The binder covers a patch of strands and loops, edged by a bit of helix, on a nucleotidyltransferase from Actinomycetes. The binder is a 125-residue nanobody (VHH). Every structure and every effect on binding described here is a computer prediction, presumably a reasonable guess, and none has been measured.

Target sequence: MRATIDGTVIAEAPENDLVKIEGNWYFPPAAVTDGALSQSPTAYTCPWKGAAQYFDVVTPSGTRKDGAWSYPDLKPSAVERVGRDFAGYVAFSPGVTVGD

Starting nanobody: QVQLVESGGGSVQAGGSLRLSCAASGNTALIFIMGWFRQGPGKEREGVASISLTGGSTYYTDSVKGRFTISQDNAKNTIYLQMNSLKPEDTAMYFCAGRHYSSSLLVRVETFAYWGRGTQVTVSS

A model of the two together, with the target as the first chain:
């Protein structure tokens, strides 16, 4: 499984290492390409996952504002609901292609 | 991939001070908690202190509280451990560690994903 934007691979891992939640693929932090993300001040709190951290996606062709997010402060009930601990895993906005 | 590099270790007399540094590089945007651990001769690795990189909140184990101070320089992706009033029992290899989630400041070895190679601190009586 690859996350790609403008021909640049910004994350890659075997599908079994990913978690699919509400139609979004979440990549392990180790699978993210070095330098592909920069922290964004954009705030959002999911009612059941908790506070989100947004990131700008940085590529040679430019920067996509808020192109990625994670839940580094994941609610314990969210882990129980999903059946996997995905704290700090990274998901991507629709402008990023995920597949293979 | 996150790399952690410690520096500032050495030998000091009891009652002395040392300042440790840990520089982080690579995917540092995904690190939310950093901390210090230590491993003394014949002992298991134990937590010392941690800091939230986003909020600045800190935690200290009881044995170092009031003597050690953890701090950060976000512009340099670096944390510090100021160690004052050092005792012979503080002698250990000190490790920097990083975590990709922020739900607790408690320094438990199994919750940290990234580790430095360590720096030796020796306190003589």
């Amino acid at each position: 499984m690859r996350a790609t934007i403008d021909g640049t691979v910004i994350a890659e891992a075997p599908e079994n290492d990913l978690v699919k939640i509400e139609g979004n693929w979440y990549f392990p932090p180790a699978a993210v390409t070095d330098g592909a993300l920069s922290q964004s001040p954009t705030a959002y709190t999911c009612p059941w996952k908790g506070a989100a951290q947004y990131f700008d996606v940085v590529t040679p062709s430019g920067t996509r504002k808020d192109g990625a997010w994670s839940y580094p402060d994941l609610k314990p009930s969210a882990v129980e609901r999903v059946g996997r601990d995905f704290a700090g895993y990274v998901a991507f906005s629709p402008g990023v292609t995920v597949g293979d | 991939q996150v790399q952690l590099v410690e520096s500032g270790g050495g030998s000091v007399q009891a009652g002395g001070s040392l300042r440790l540094s840990c520089a982080a590089s690579g995917n540092t945007a995904l690190i939310f908690i950093m901390g210090w651990f230590r491993q003394g001769p014949g002992k298991e690795r134990e937590g010392v202190a941690s800091i939230s990189l986003t909020g600045g909140s800190t935690y200290y184990t009881d044995s170092v509280k009031g003597r050690f101070t953890i701090s950060q320089d976000n512009a340099k992706n670096t944390i510090y451990l100021q160690m004052n009033s050092l005792k012979p029992e503080d002698t250990a290899m000190y490790f920097c560690a990083g975590r990709h989630y922020s739900s607790s400041l408690l320094v438990r070895v199994e919750t940290f994903a990234y580790w430095g190679r360590g720096t030796q601190v020796t306190v003589s009586s």

Residues are numbered sequentially along each chain, not by an antibody scheme. At the start, the binder's CDR1 loop lays L30 on a hydrophobic patch formed by target P29, V32, L37, F55 and V90, with binder N27 beside target D34 and binder F32 against target Q53 and P72. From CDR3, H100 touches target P29, while Y101 and S102 meet the loop carrying target P72.

All mutations are in the binder. Each candidate is made from, and compared with, the best design so far, called the parent.

## Candidate 1: A29L and F32H

Q: In the computational model, do A29L and F32H tighten or loosen the complex?

A: They loosen it, and the candidate has no reliable pose. In the parent, binder A29 rests on target F55 and hydrogen-bonds through its backbone to target Q39, while binder F32 lies against target Q53 and P72. Leucine may crowd the first site, or the more polar histidine may suit the second poorly. The two effects cannot be separated here.

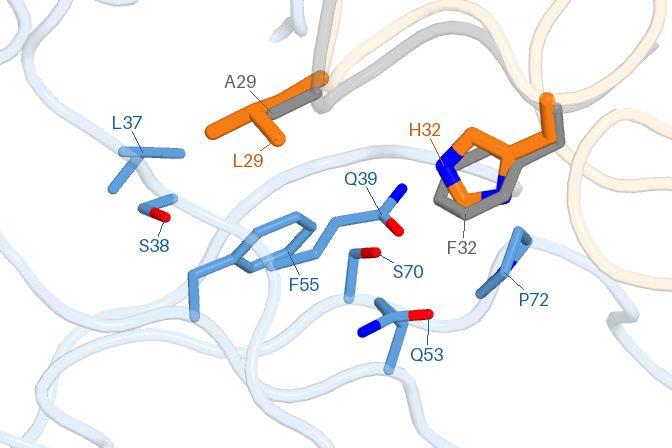
A29L and F32H, overlaid on the parent's pose near target Q39, Q53, F55 and P72, with old side chains gray, new ones orange and target residues blue. Dashes in these pictures mark polar contacts in a single prediction; only those that persist from model to model count as bonds in the text.

## Candidate 2: S103D

Q: Does S103D sacrifice predicted binding strength?

A: Yes, a great deal. Binder S103 in CDR3 only grazes target P72 and D73, yet with aspartate the model finds no convincing placement. A likely cause is repulsion between the new negative charge and target D73.

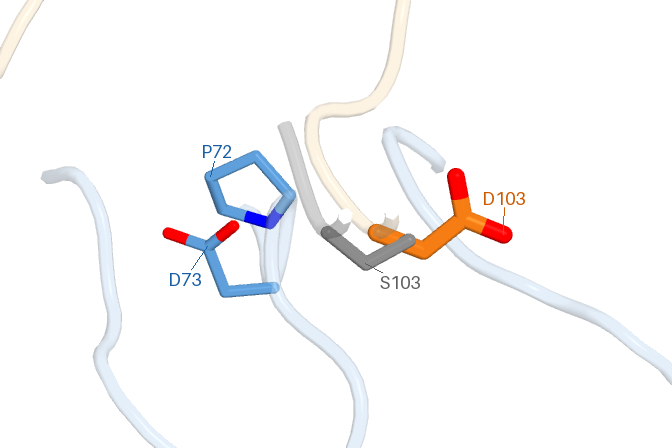
S103D beside target P72 and D73.

## Candidate 3: L30Y

Q: For modelled binding, is the L30Y variant an upgrade or a downgrade?

A: A steep downgrade. Binder L30 nestles among target P29, V32, L37, F55 and V90, whereas the tyrosine variant has no dependable pose. A large ring tipped with a polar hydroxyl probably fits this greasy patch poorly.

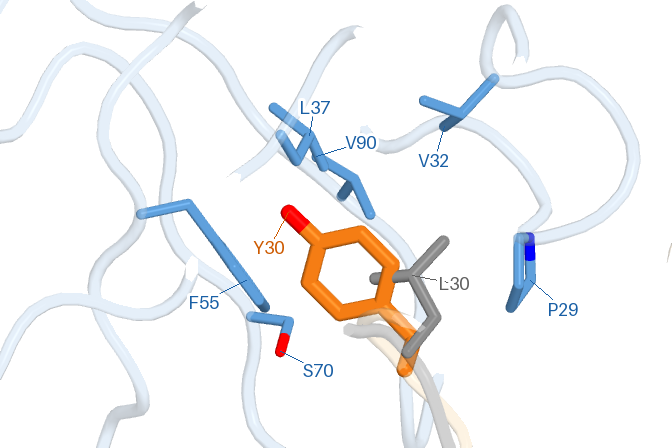
L30Y overlaid on the parent's pose, among target P29, V32, L37, F55 and V90.

## Candidate 4: Y114M

Q: Is predicted binding lower or higher after Y114M?

A: Higher, and this candidate becomes the parent. Binder Y114 in CDR3 just brushes target A30, and methionine makes no lasting contact with the target. The contacts do not explain the gain.

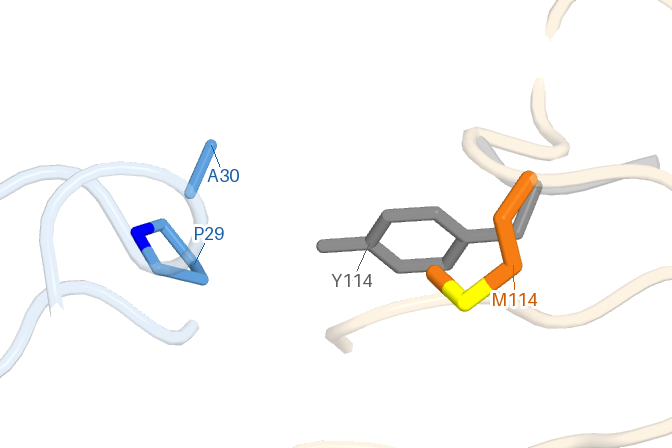
Y114M near target P29 and A30.

## Candidate 5: S102R

Q: Does the S102R variant retain less predicted affinity than the parent?

A: No, it holds more, and S102R is carried forward. Binder S102 has a backbone-to-backbone hydrogen bond with target P72 and a further bond to that residue's backbone. Arginine keeps the first, lays its long side chain against target P72 and D73, and forms a salt bridge with D73. Pairing with that negative charge is the likely source of the gain.

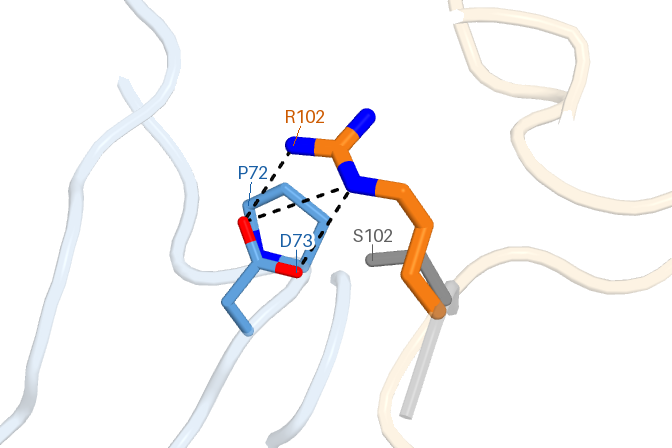
S102R beside target P72 and D73.

## Candidate 6: R102G

Q: Does R102G make the modelled complex tighter or looser?

A: Much looser. Glycine preserves the backbone bond with target P72 but gives up the arginine's packing and its salt bridge to target D73. The backbone bond alone appears to be insufficient, and glycine may also make CDR3 floppier.

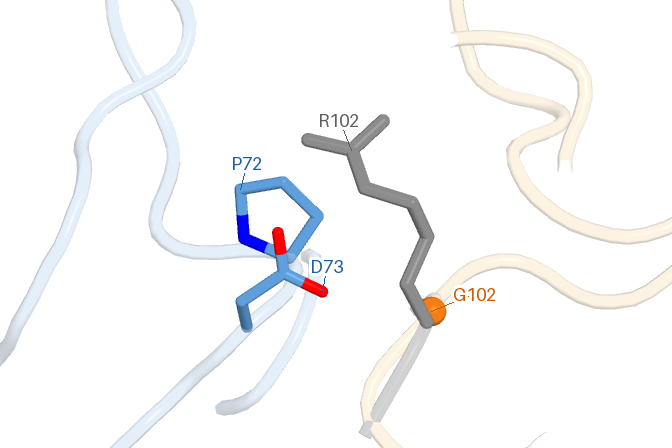
R102G next to target P72 and D73.

## Candidate 7: M114L

Q: Does M114L give up any computed binding strength?

A: No, strength is about the same, and the parent keeps M114. Neither methionine nor leucine holds a steady contact with the target, which fits the indifference to this swap of hydrophobic side chains.

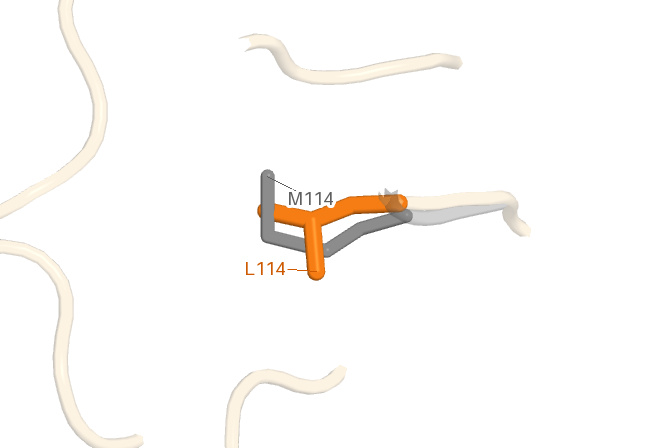
M114L, with no target residue near enough to draw.

## Candidate 8: L30I, H100N and R102S

Q: Is the variant with L30I, H100N and R102S a predicted upgrade or downgrade?

A: A downgrade. Of the hydrophobic patch that binder L30 covers, isoleucine reaches only target P29, although binder A29 picks up target L37. Binder N100 touches target P29 just as histidine does. Serine at 102 keeps the backbone bond to target P72 but loses the packing and the salt bridge to target D73. Candidate 5 suggests that returning to serine accounts for some of the drop, and the thinner packing at 30 may add to it.

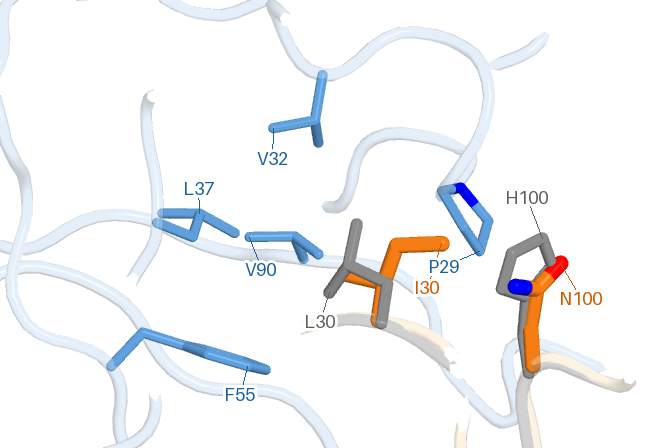
L30I and H100N by target P29, V32, L37, F55 and V90.

## Candidate 9: R102Q

Q: After R102Q, is binding expected to be lower or higher?

A: Far lower. Glutamine is long and polar but uncharged, and it keeps only the backbone bond with target P72. The salt bridge and packing at target D73 vanish, and binder L30 slips off target V90. With serine, glycine and glutamine all trailing arginine, the positive charge probably matters.

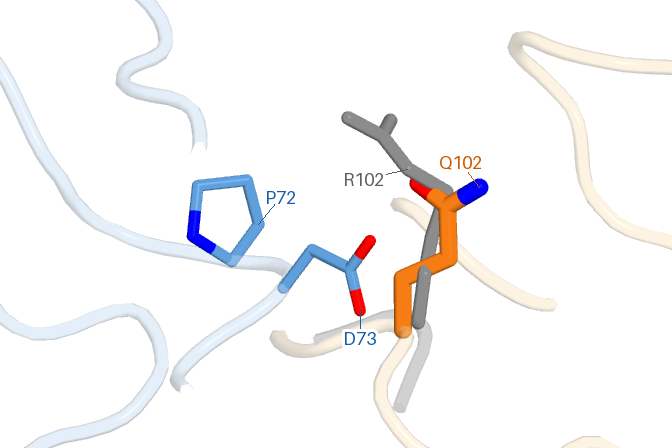
R102Q alongside target P72 and D73.

## Candidate 10: A29L and R102P

Q: With A29L and R102P, does the binder retain less predicted affinity than the parent?

A: Yes, much less, and its placement becomes uncertain. In the parent, binder A29 bonds through its backbone to target Q39, and binder R102 engages target P72 and D73. Proline has neither a charge for the salt bridge nor a backbone NH to donate, while leucine adds bulk at 29. Either could be responsible.

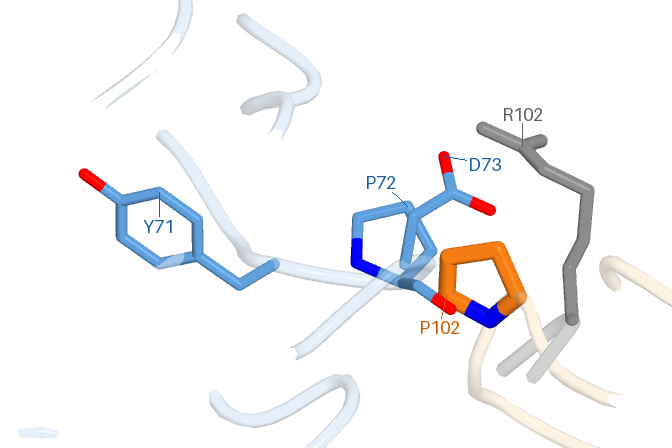
R102P overlaid on the parent's pose, near target Y71, P72 and D73.

## Candidate 11: I33V, T54N and H100N

Q: In the model, do I33V, T54N and H100N tighten or loosen the complex?

A: They tighten it, and all three pass into the new parent. Binder position 33 in CDR1 stays clear of the target, and position 100 touches target P29 before and after. In CDR2, where T54 has no stable contact, the asparagine amide offers a hydrogen bond to target Q39. That bond may help, but no single mutation can be credited.

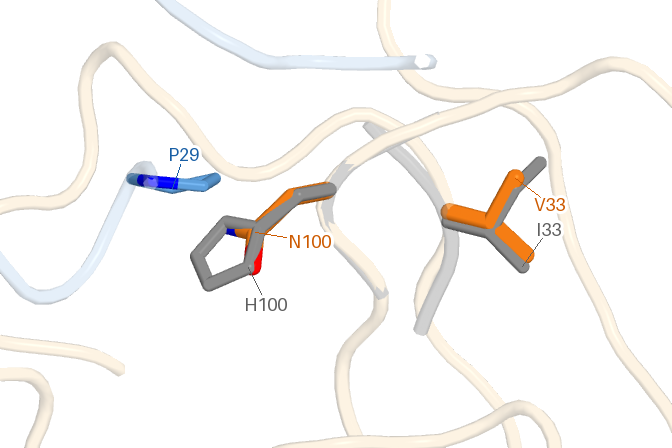
H100N and I33V, with target P29.

## Candidate 12: A29F

Q: Is modelled binding strength sacrificed by A29F?

A: Yes, severely, and no trustworthy pose remains. Binder A29 sits close enough to a target strand for its backbone to bond with Q39, and a phenyl ring probably cannot fit at that distance. Both candidates carrying A29L also lose their pose, consistent with a need for a small residue.

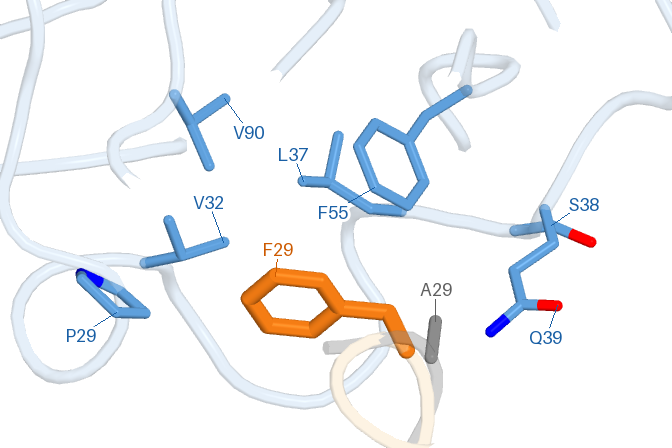
A29F amid target L37, S38, Q39 and F55.

## Candidate 13: N27P, F32L and N54D

Q: For predicted binding, do N27P, F32L and N54D amount to an upgrade or a downgrade?

A: A major downgrade, with no settled pose. In the parent, binder N27 bonds to the backbone of target V32 and leans on target D34, binder F32 covers target Q53 and P72, and binder N54 bonds to target Q39. Proline removes an amide and constrains the loop, leucine removes a flat ring, and aspartate adds a charge. Their shares of the loss are unknown.

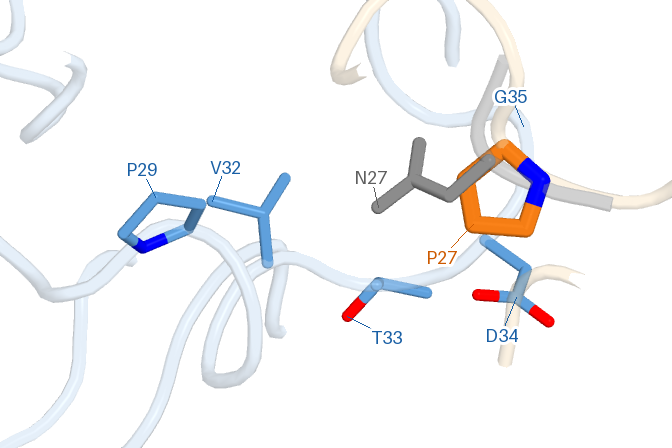
N27P overlaid on the parent's pose, near target V32, T33, D34 and G35.

## Candidate 14: N27D

Q: Is computed binding lower or higher after N27D?

A: Much lower, and the model cannot place the binder with confidence. Aspartate has nearly the shape of asparagine, so chemistry is the likely cause. It lacks the side-chain NH2 that can donate to the backbone of target V32, and it brings a negative charge next to target D34.

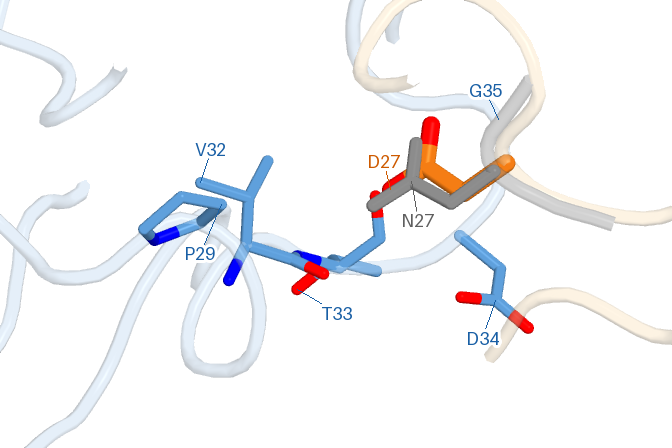
N27D overlaid on the parent's pose, beside target V32, D34 and G35.

## Candidate 15: V107G and V109P

Q: Does the variant with V107G and V109P retain less predicted affinity than the parent?

A: No, it holds more, and both mutations are carried forward. Neither CDR3 position has a persistent target contact before or after, so direct contacts offer no explanation. Glycine permits unusual backbone angles and proline restricts them, so the pair might favor a loop shape that suits binding.

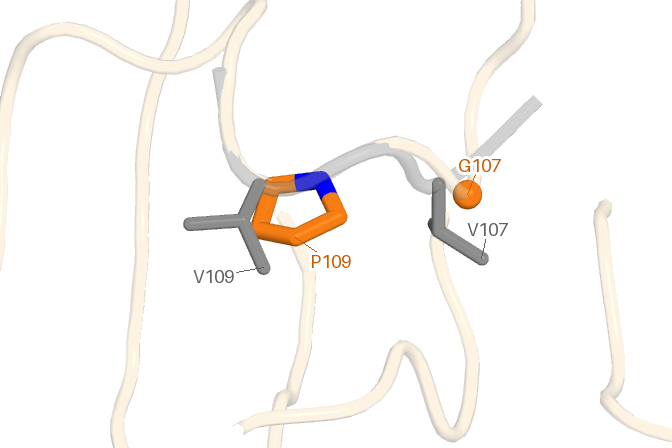
V107G and V109P, with no target residue close enough to show.

## Candidate 16: N100Y

Q: Does N100Y tighten or loosen the modelled complex?

A: Neither; it is essentially unchanged, and the parent keeps N100. Tyrosine rests on target P29, as asparagine and histidine do. This contact seems to accept quite different side chains.

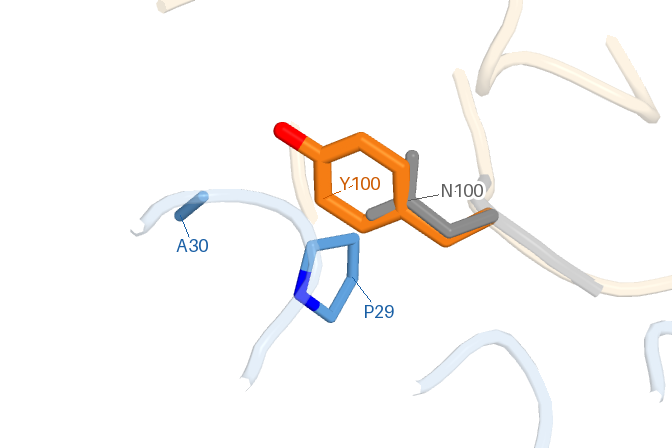
N100Y near target P29 and A30.

## Candidate 17: L30F, N54H and Y101I

Q: Do L30F, N54H and Y101I sacrifice predicted binding strength?

A: Yes, heavily. Binder F30 reaches the same hydrophobic residues as leucine. Binder N54 only skims target Q39 in this parent, and histidine makes no steady contact. Binder Y101 lies on target P72 and A87, whereas isoleucine merely grazes P72 and D73.

Other contacts shift too. Binder A29 gains target L37, and binder I31 and F32 gain target Q39. However, binder N27 loses its bond to target G35, binder N100 leaves target P29, and binder R102 loses its backbone bond with target P72. A weakened CDR3 grip is a plausible cause, though no one mutation is isolated.

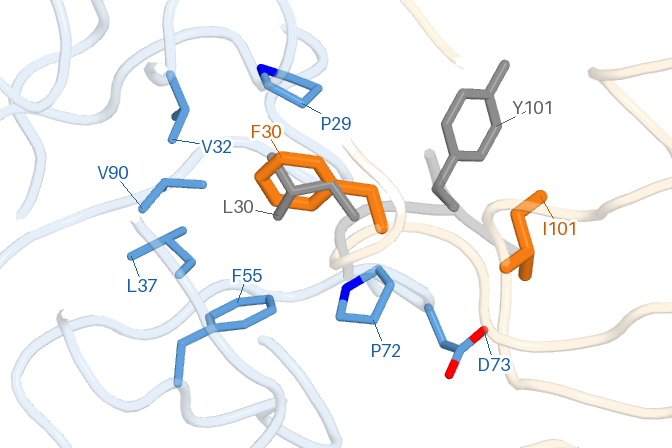
L30F and Y101I, with target P29, V32, L37, F55, P72, D73 and V90.

## Candidate 18: Y101V

Q: For modelled binding, is Y101V an upgrade or a downgrade?

A: A downgrade. Valine still touches target A87 but no longer reaches target P72. New contacts, from binder A29 to target L37 and from binder N54 to target Q39, do not compensate. Aromatic rings stack well on proline, and tyrosine's ring appears to span a gap that valine and isoleucine cannot.

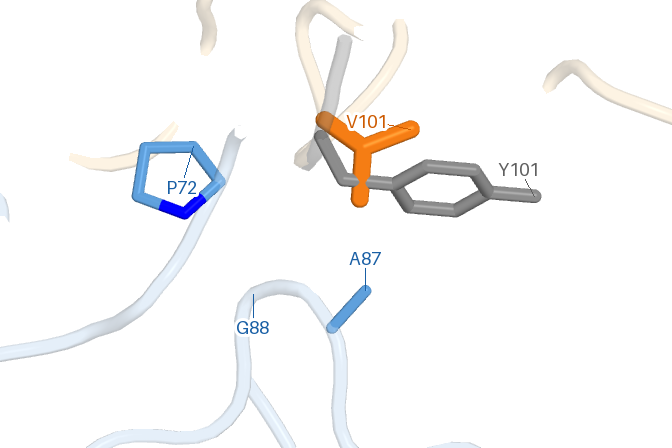
Y101V by target P72, A87 and G88.

## Candidate 19: G26D

Q: Is predicted binding lower or higher after G26D?

A: Lower. Binder G26 in CDR1 hardly meets target D34, but aspartate puts a like charge close to it. Neighboring binder N27 loses its hold on target D34 and the V32 backbone, bonding instead to the backbone of target L37, which binder A29 now also touches. Repulsion probably nudges the loop aside.

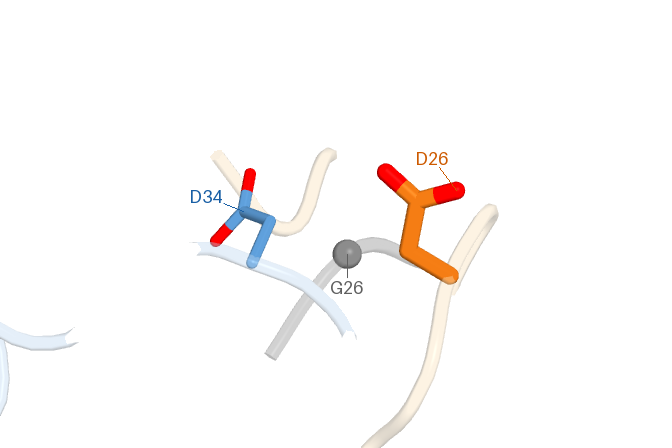
G26D next to target D34.

## What this target wants

The best design overall is candidate 15, which carries I33V, T54N, H100N, S102R, V107G, V109P and Y114M. It has a confidently modelled interface and is predicted to bind far better than the starting nanobody.

Final sequence: QVQLVESGGGSVQAGGSLRLSCAASGNTALIFVMGWFRQGPGKEREGVASISLNGGSTYYTDSVKGRFTISQDNAKNTIYLQMNSLKPEDTAMYFCAGRNYRSSLLGRPETFAMWGRGTQVTVSS

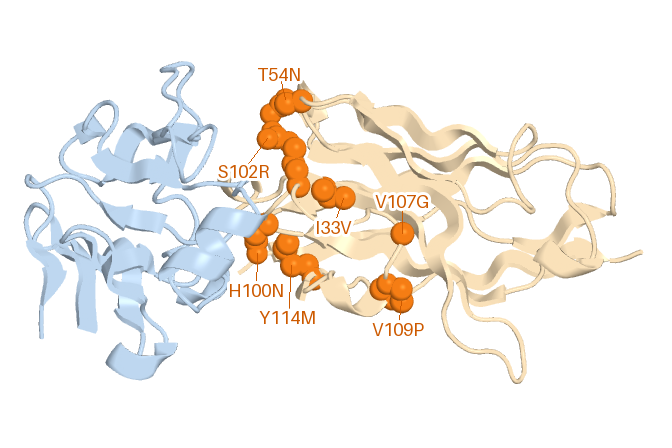
The whole final complex, with the target pale blue, the binder pale orange and side chains that differ from the start as orange spheres.

In CDR1, the predictions favor asparagine at binder 27, bonding to target D34 and the backbones of V32 and G35. They favor a small residue at binder 29, against target Q39 and F55, and leucine at binder 30, filling the patch of target P29, V32, L37, F55 and V90. Binder F32 covers target Q53 and P72, though it is never varied alone.

In CDR3, they favor tyrosine at binder 101, across target P72 and A87, and arginine at 102, paired with target D73. Binder R102 and S103 both make backbone bonds with target P72 in the final model. Position 100 is tolerant, and the bond from binder N54 to target Q39 comes and goes. Changes with no steady target contact, at binder 114 and at 107 with 109, also improve the prediction, for reasons that remain unclear.

The predictions argue against bulk at binder 29, tyrosine at 30, a short branched residue at 101 and an uncharged one at 102. They also disfavor aspartate at binder 26, 27 or 103, where it would face the negative charge of target D34 or D73.